Sequence variants of an antibody Fv against a fimbrial protein

The target is a fimbrial protein from Lelliottia sp. V104_15.

Target sequence: MKNNILLACLLSTMTLPSLAADAVNIKVTGKVIASPCVVNNGSSDLAVDLSDIQASSLAVASATSPAVDFSLDFKNCPAGTTSVKAVFSGTPDSTNPKYYQNTGTATGVAVGLYQASNGFGRDNGTYIVQPVLEDGTVSIALQARAFSLAGAPTPGTISATIVATMEYN

Starting Fv, numbered sequentially along each chain: VH: EVQLVQSGAEVKKPGASVKVSCKASGYDFKNYSMYWVRQAPGQGLEWIGEIYPYGSYTNFNEKFKSRATLTVDTSTSTAYLELSSLRSEDTAVYYCARPNMMDYWGQGTLVTVSS VL: DIQMTQSPSSLSASVGDRVTITCKASQNIHSVYAWFQQKPGKAPKGLIRSDPIRQSGVPSRFSGSGSGTDFTLTISSLQPEDFATYYCQQMDDDGSTFGQGTKVEIK

Computed backbone of the complex, before any changes:
């Protein structure tokens, strides 16, 4: 008892002299986590090229470029790793946080990220979970588009950095 | 042209099971989720769950998780919803739908549960 | 799970009116939402997704806006074919839910 002691002392009016418990609780904690897969052939960089987009195709607010398909590919997922969670982060556009800020020289445009299987946007703080296949692989299919904020883009470059942080289960 | 064609209407007794099919055509079936939605007479839409044929990933509304089974047959591009332990409250039109930029719905399957 | 609350539950409007329907999520859904139209006896039809991309064949009078928890569908000039029930949907992180629906009726 212990506080333990506190409970046991119900039987005694003897004031144990302000005794600290004769026992110390040692709490051991930790976490066993699933082991990682090899993502993107071991490269930390994946480049997606939207190609040239004519400003006239973005002249209407909310117009978009054609989608560019790409994927996060995982292989050699260890036994015991049954799913991958990819968490997306990046700087949101200041006027429309559904999109990622363009850090290139073009103005009036932002970048949208989408999950290819359902077409839903994957803005800052969103994620995708996918199971590991029997052959130890995963492919997370994605799409990127340029987005016209107000229908008045200026010519220039489009660049956005989106970080996909993986969690394995 | 994308099409989702569902099986015909069903009449079931309480406690039975029903299996509704949804045959897809006009797209690569493995690359897109299929979701299932129901609508009781005079009521709103209620999401049941989804299946992504890639790895047969499923996700369910907790209300249905214990009674609903979602499967696919990729060789026939067909999705299935099976709902067990039917009650009169399960009387509804059941829809399959493929989400993405081009949202497509099946024609619906009326399931009537009556004694 | 995430609840989606639409308002109003119904409204009466005339052809040519501007109509606004709102949907409120019980938590941040990171702009992962959609809007649907349903006419009696028909399957729902998709209108708007997460970014305000209109689905194929959806007229430009339909627009969506909002992020986080508050989302709006606007019909800028109501047409006779727009009298229907409208639903919002979220598909963020706990599965999916629909709002209760908003019935748009002729005044």
């Amino acid at each position: 008892m212990k506080n333990n002691i506190l409970l046991a002392c119900l039987l005694s009016t003897m004031t144990l002299p302000s005794l600290a418990a004769d026992a110390v609780n040692i709490k051991v904690t930790g976490k066993v986590i699933a082991s990682p897969c090899v993502v993107n052939n071991g490269s930390s960089d994946l480049a997606v090229d939207l190609s040239d987009i004519q400003a006239s195709s973005l002249a209407v607010a909310s117009a978009t470029s054609p989608a560019v398909d790409f994927s996060l590919d995982f292989k050699n997922c260890p036994a015991g790793t049954t799913s991958v969670k990819a968490v997306f982060s990046g700087t949101p556009d200041s006027t429309n946080p559904k999109y990622y800020q363009n850090t290139g020289t073009a103005t009036g445009v932002a970048v949208g990220l989408y999950q290819a299987s359902n077409g839903f946007g994957r803005d800052n703080g969103t994620y995708i979970v996918q199971p590991v296949l029997e052959d130890g692989t995963v492919s997370i299919a994605l799409q990127a588009r340029a987005f016209s904020l107000a229908g008045a883009p200026t010519p220039g470059t489009i660049s956005a950095t989106i970080v996909a942080t993986m969690e394995y289960n | 042209e994308v099409q989702l064609v569902q099986s015909g209407a069903e009449v079931k007794k309480p406690g039975a099971s029903v299996k509704v099919s949804c045959k897809a055509s006009g797209y690569d079936f493995k690359n897109y989720s299929m979701y299932w939605v129901r609508q009781a007479p005079g009521q709103g839409l209620e999401w049941i769950g989804e299946i992504y044929p890639y790895g047969s990933y499923t996700n369910f509304n907790e209300k249905f998780k214990s009674r609903a089974t979602l499967t696919v047959d990729t060789s026939t591009s067909t999705a299935y919803l099976e709902l067990s332990s039917l009650r009169s409250e399960d009387t509804a039109v059941y829809y399959c739908a493929r989400p993405n930029m081009m949202d497509y719905w099946g024609q619906g399957t009326l399931v009537t549960v009556s004694s | 799970d995430i609840q989606m609350t639409q308002s109003p539950s119904s409204l009466s409007a005339s052809v040519g009116d501007r109509v606004t329907i709102t949907c409120k999520a019980s938590q941040n859904i990171h702009s992962v939402y959609a809007w649907f139209q349903q006419k009696p006896g028909k399957a729902p039809k998709g209108l708007i997704r997460s970014d305000p991309i209109r689905q194929s064949g959806v007229p430009s009078r339909f627009s969506g806006s909002g992020s986080g928890t508050d989302f709006t569908l606007t019909i800028s000039s109501l047409q006779p074919e727009d009298f229907a029930t409208y639903y919002c949907q979220q598909m963020d992180d706990d599965g999916s839910t629909f709002g209760q629906g908003t019935k748009v009726e002729i005044k």

All structures and outcomes here are predictions, and none has been tested by experiment.

The first variant combines heavy S33L and N100H with light D51W and D92N, and is predicted to be strongly deleterious. In the starting Fv, heavy S33 and N100 hydrogen bond to the target backbone across A116 to N118, while both light aspartates only graze the target. The variant cannot be placed reliably, so no single change can be blamed.

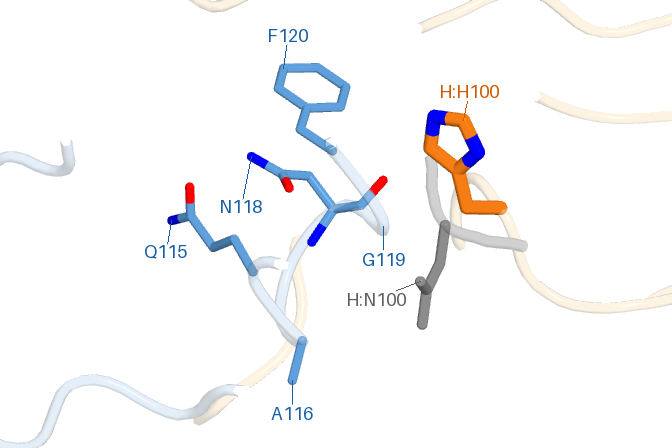
Heavy N100H near target A116, N118 and G119, with the old side chain gray, the new one orange and target residues blue. The close-ups each come from a single predicted structure, whose polar contacts are dashed; the text counts only contacts that most of the models share.

Heavy N31R with heavy Y57F is predicted to be strongly beneficial. Where the asparagine only brushes target S117, the longer arginine forms a salt bridge with target D69, lies against A116 and A141, and hydrogen bonds to the backbone of F70 and L142. Heavy F57 keeps target P131 and adds L133, a nonpolar pair suited to a ring without a hydroxyl. The arginine looks like the larger contributor, but neither change is tested alone and the binder also shifts. This variant becomes the parent sequence.

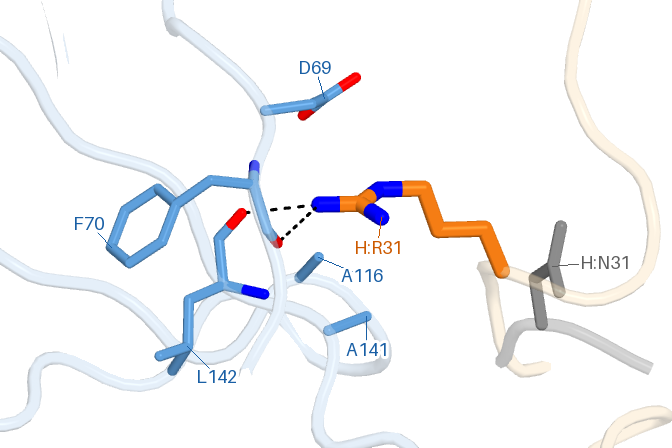
Heavy N31R with target D69, F70, A116, A141 and L142.

Light D92T alone is predicted to be strongly deleterious. The aspartate has marginal contact with target F120 and the threonine has no consistent partner, so local contacts explain little. The cost may come from an accompanying shift of the binder, in which heavy R31 loses its packing against target D69 and its bond to L142.

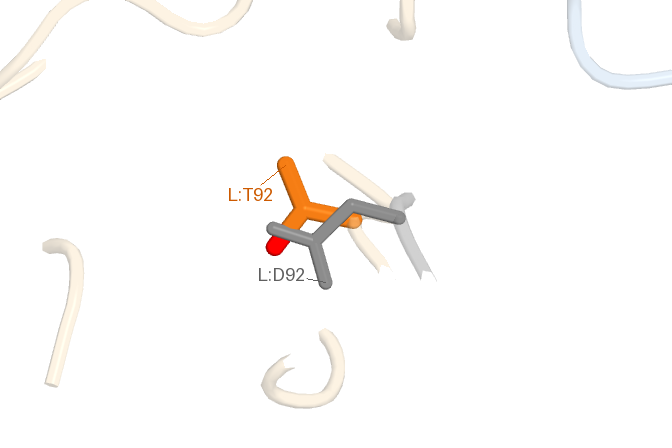
Light D92T, with the old binder overlaid on the new pose and no target residue near enough to draw.

For heavy F57W, the predicted effect is strongly deleterious. The tryptophan retains target P131 but gives up L133, and the hydrogen bonds from heavy Y54 to target S139 and from heavy R31 to target L142 disappear. The larger ring probably fits this patch poorly, and new light chain contacts do not compensate.

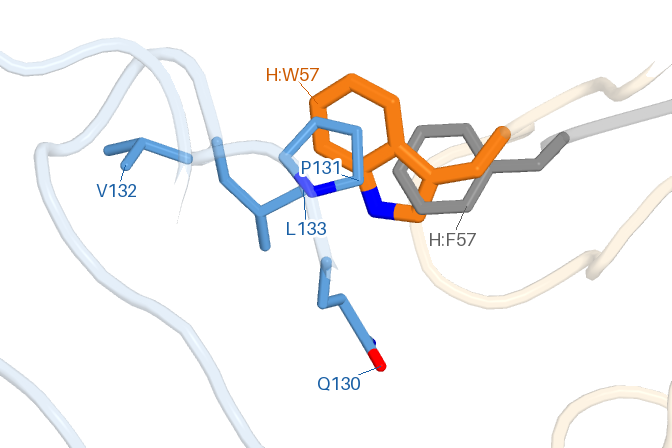
Heavy F57W beside target Q130, P131 and L133.

Light S31D is predicted to be beneficial and joins the parent sequence. Serine and aspartate both rest against target F120, so the contacts do not account for the gain. A negative charge may suit a region that also holds target K98 and R122, although no salt bridge appears in this model.

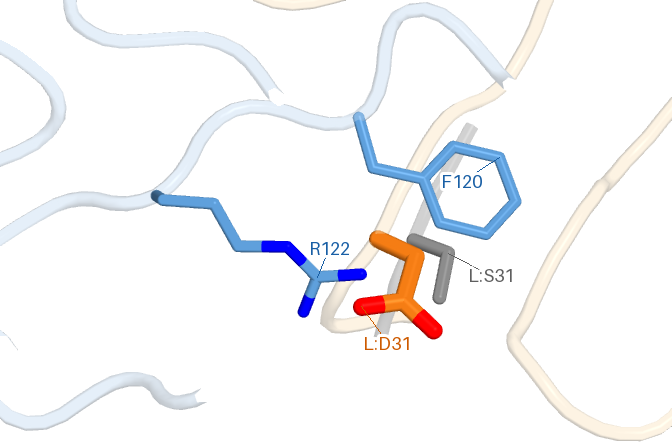
Light S31D with target F120 and R122.

Pairing heavy S33N with heavy G55Y is predicted to be strongly deleterious. Heavy N33 preserves the backbone bond to target S117. Heavy Y55, replacing a glycine that hardly reaches the target, covers target Q130, P131 and L133 and bonds to the P131 backbone. However, heavy Y54 loses target Q130 and its bond to S139, and heavy F57 loses target L133. The added ring seems to displace neighbors that already use this surface.

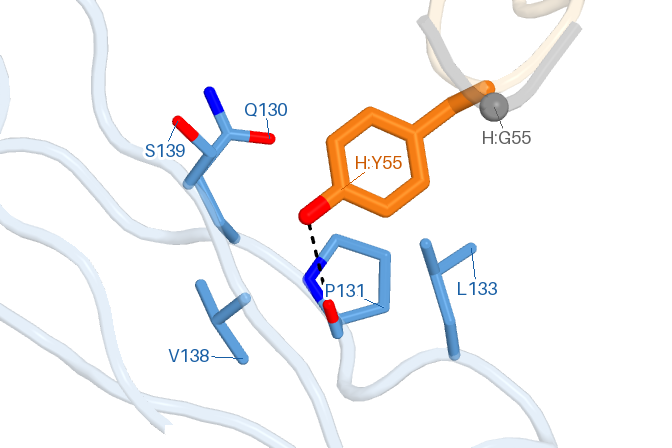
Heavy G55Y among target Q130, P131, L133 and S139.

A variant carrying heavy Y54W and light D31W is predicted to be deleterious. Heavy W54 keeps the tyrosine's packing and adds target V138, but lacks its hydrogen bond to the S139 backbone. Light W31 meets target F120 as the aspartate does, without the charge. Either loss could be responsible.

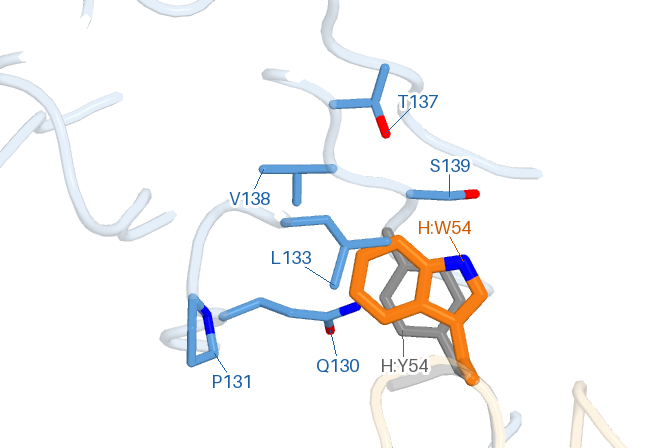
Heavy Y54W with target Q130, L133, V138 and S139.

Together, heavy N100G and M101Y and light V32Y and D92T are predicted to be beneficial. Heavy G100 gives up hydrogen bonds to target A116 and Q143. In exchange, heavy Y101 lies against target T64, Y114 and R145 and bonds to T64, where methionine only skims R145. Light Y32 keeps the valine's contact with target F120 and adds a bond to the G121 backbone. The tyrosines plausibly supply the gain by combining broad rings with hydroxyls, though neither is isolated. Light T92, costly alone, still has no stable partner. All four changes pass into the parent sequence.

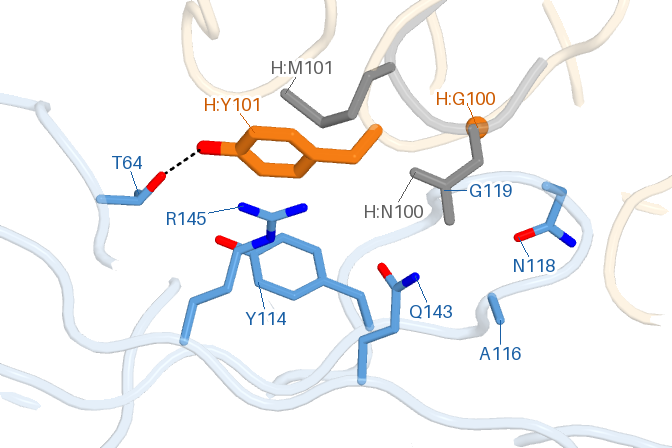
Heavy N100G and M101Y with target T64, Y114, A116, Q143 and R145.

The combination of heavy Y54F and G55M with light R49Q and D51W is predicted to be strongly deleterious. Heavy F54 loses the bond to target S139, and light Q49 the bond to the target N118 backbone. Light W51 still touches target K98, but lacks the salt bridge to it and the bond to Y99 that the parent's aspartate now makes. Heavy M55 reaches target L133 while heavy F57 loses its packing, again suggesting crowding when the glycine is replaced.

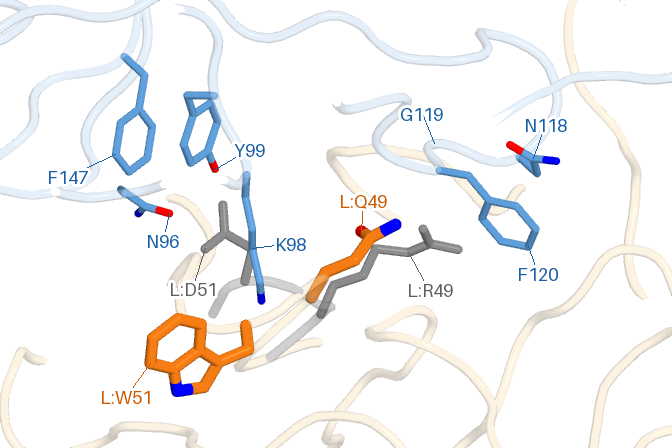
Light D51W and R49Q with target K98, Y99, N118 and G119.

With heavy Y54L and Y101R, the predicted effect is deleterious. The leucine holds only target L133, losing Q130 and S139. The arginine leaves target T64 and Y114 and brings a positive charge close to R145, which is probably repulsive. The salt bridge between light D51 and target K98 also breaks.

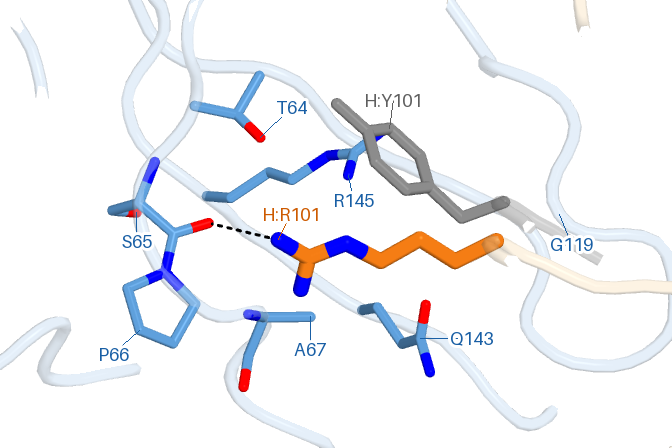
Heavy Y101R near target T64, Q143 and R145.

Light D51V plus light D93L is predicted to be deleterious. The valine stays against target K98 and Y99 and bonds to Y99 through its backbone, but cannot form the salt bridge. Light D31 also stops packing against target K98. Light position 93 merely trades a glancing contact with target R122 for one with Y127. Weaker engagement of the lysine is a possible cause, but the two changes are not separated.

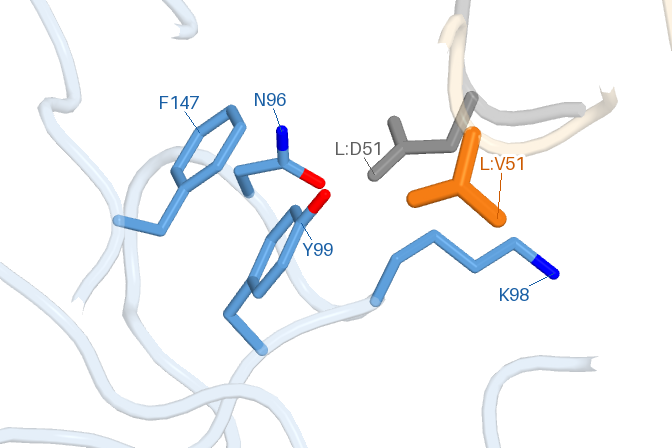
Light D51V beside target K98 and Y99.

Light D31E and R49H, made together, are predicted to be deleterious. The glutamate preserves the salt bridge that light D31 now makes with target K98, whereas the shorter histidine loses the arginine's bond to the target N118 backbone. Heavy chain contacts with target Y114, S117 and N118 are lost too. The histidine is thus the likelier cause.

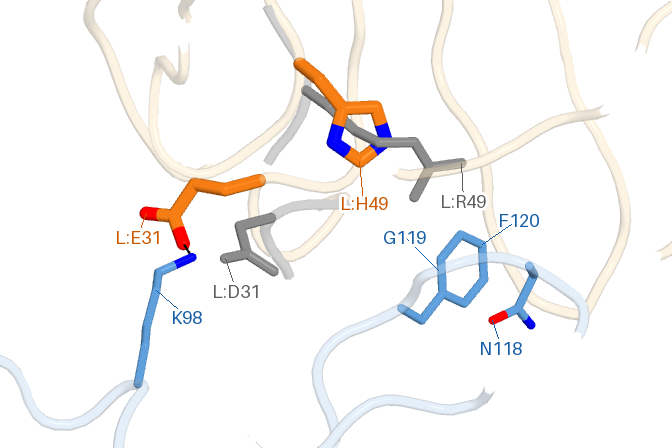
Light D31E and R49H with target K98, N118, G119 and F120.

Heavy Y54F with light Y32L is predicted to be strongly deleterious. Much of the packing survives, with heavy F54 on target L133, V138 and S139 and light L32 on target F120. Both tyrosine hydroxyls are gone, however, as are the bonds to the backbone of target S139 and G121. This suggests that nonpolar contact is not enough at one or both sites.

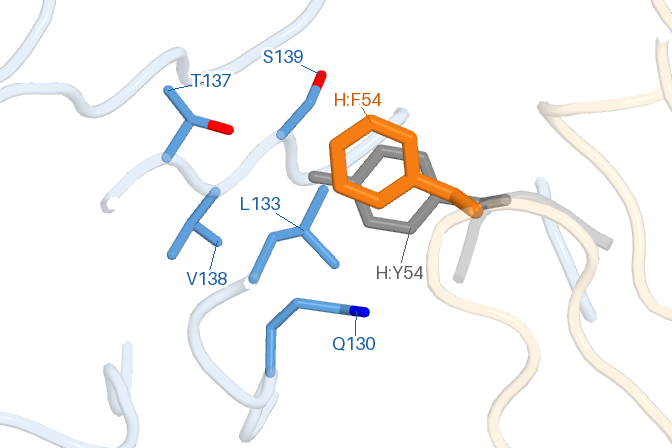
Heavy Y54F with target L133, V138 and S139.

Light D51Q is predicted to be neutral, and the parent sequence stays as it is. The glutamine only grazes target K98, losing both the salt bridge and the bond to Y99. These interactions therefore appear dispensable, which cautions against blaming them for the earlier results involving this position.

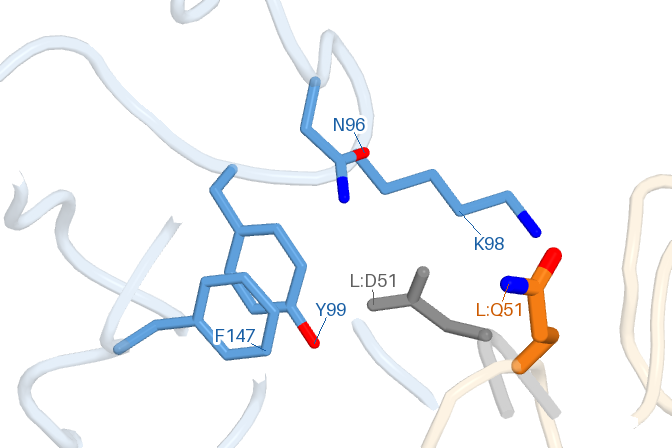
Light D51Q near target N96, K98, Y99 and F147.

The best design is the last parent sequence, carrying heavy N31R, Y57F, N100G and M101Y and light S31D, V32Y and D92T. It is predicted to be far better than the starting Fv, and its interface is modelled with confidence.

Final sequence: VH: EVQLVQSGAEVKKPGASVKVSCKASGYDFKRYSMYWVRQAPGQGLEWIGEIYPYGSFTNFNEKFKSRATLTVDTSTSTAYLELSSLRSEDTAVYYCARPGYMDYWGQGTLVTVSS VL: DIQMTQSPSSLSASVGDRVTITCKASQNIHDYYAWFQQKPGKAPKGLIRSDPIRQSGVPSRFSGSGSGTDFTLTISSLQPEDFATYYCQQMTDDGSTFGQGTKVEIK

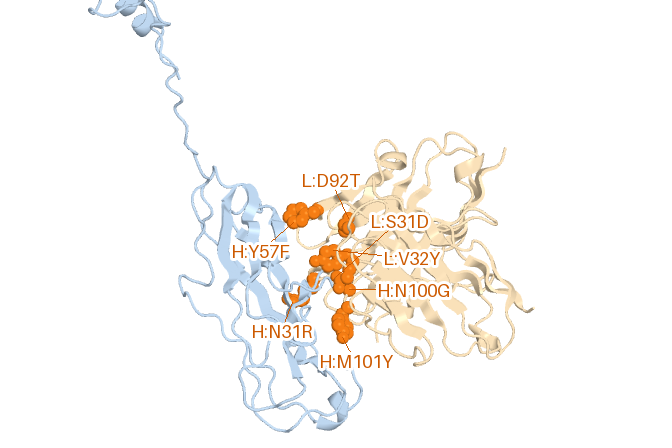
The final complex, with the target pale blue, the binder pale orange and side chains that differ from the start as orange spheres.

Against this target, the predictions favor side chains that pack while hydrogen bonding to exposed backbone. These are arginine at heavy 31, which bonds to target F70 and L142 and pairs with D69, tyrosine at heavy 54 for target S139, and tyrosine at light 32, which lies on target F120 and bonds to G121. Every variant that loses the S139 bond is predicted to be deleterious, though each has other differences too. Heavy S33 and light R49 hold the target backbone at S117 and N118.

The predictions also favor phenylalanine at heavy 57 over target P131 and L133, tyrosine at heavy 101 against target T64, Y114 and R145, and aspartate at light 31 near target K98. Light 51 can do without its charge. They disfavor tryptophan at heavy 57 and, on the evidence of combined changes, bulk at heavy 55, a positive charge facing target R145, and shorter side chains at light 49. Light 92 shows that even a position with almost no contact can be costly to change alone.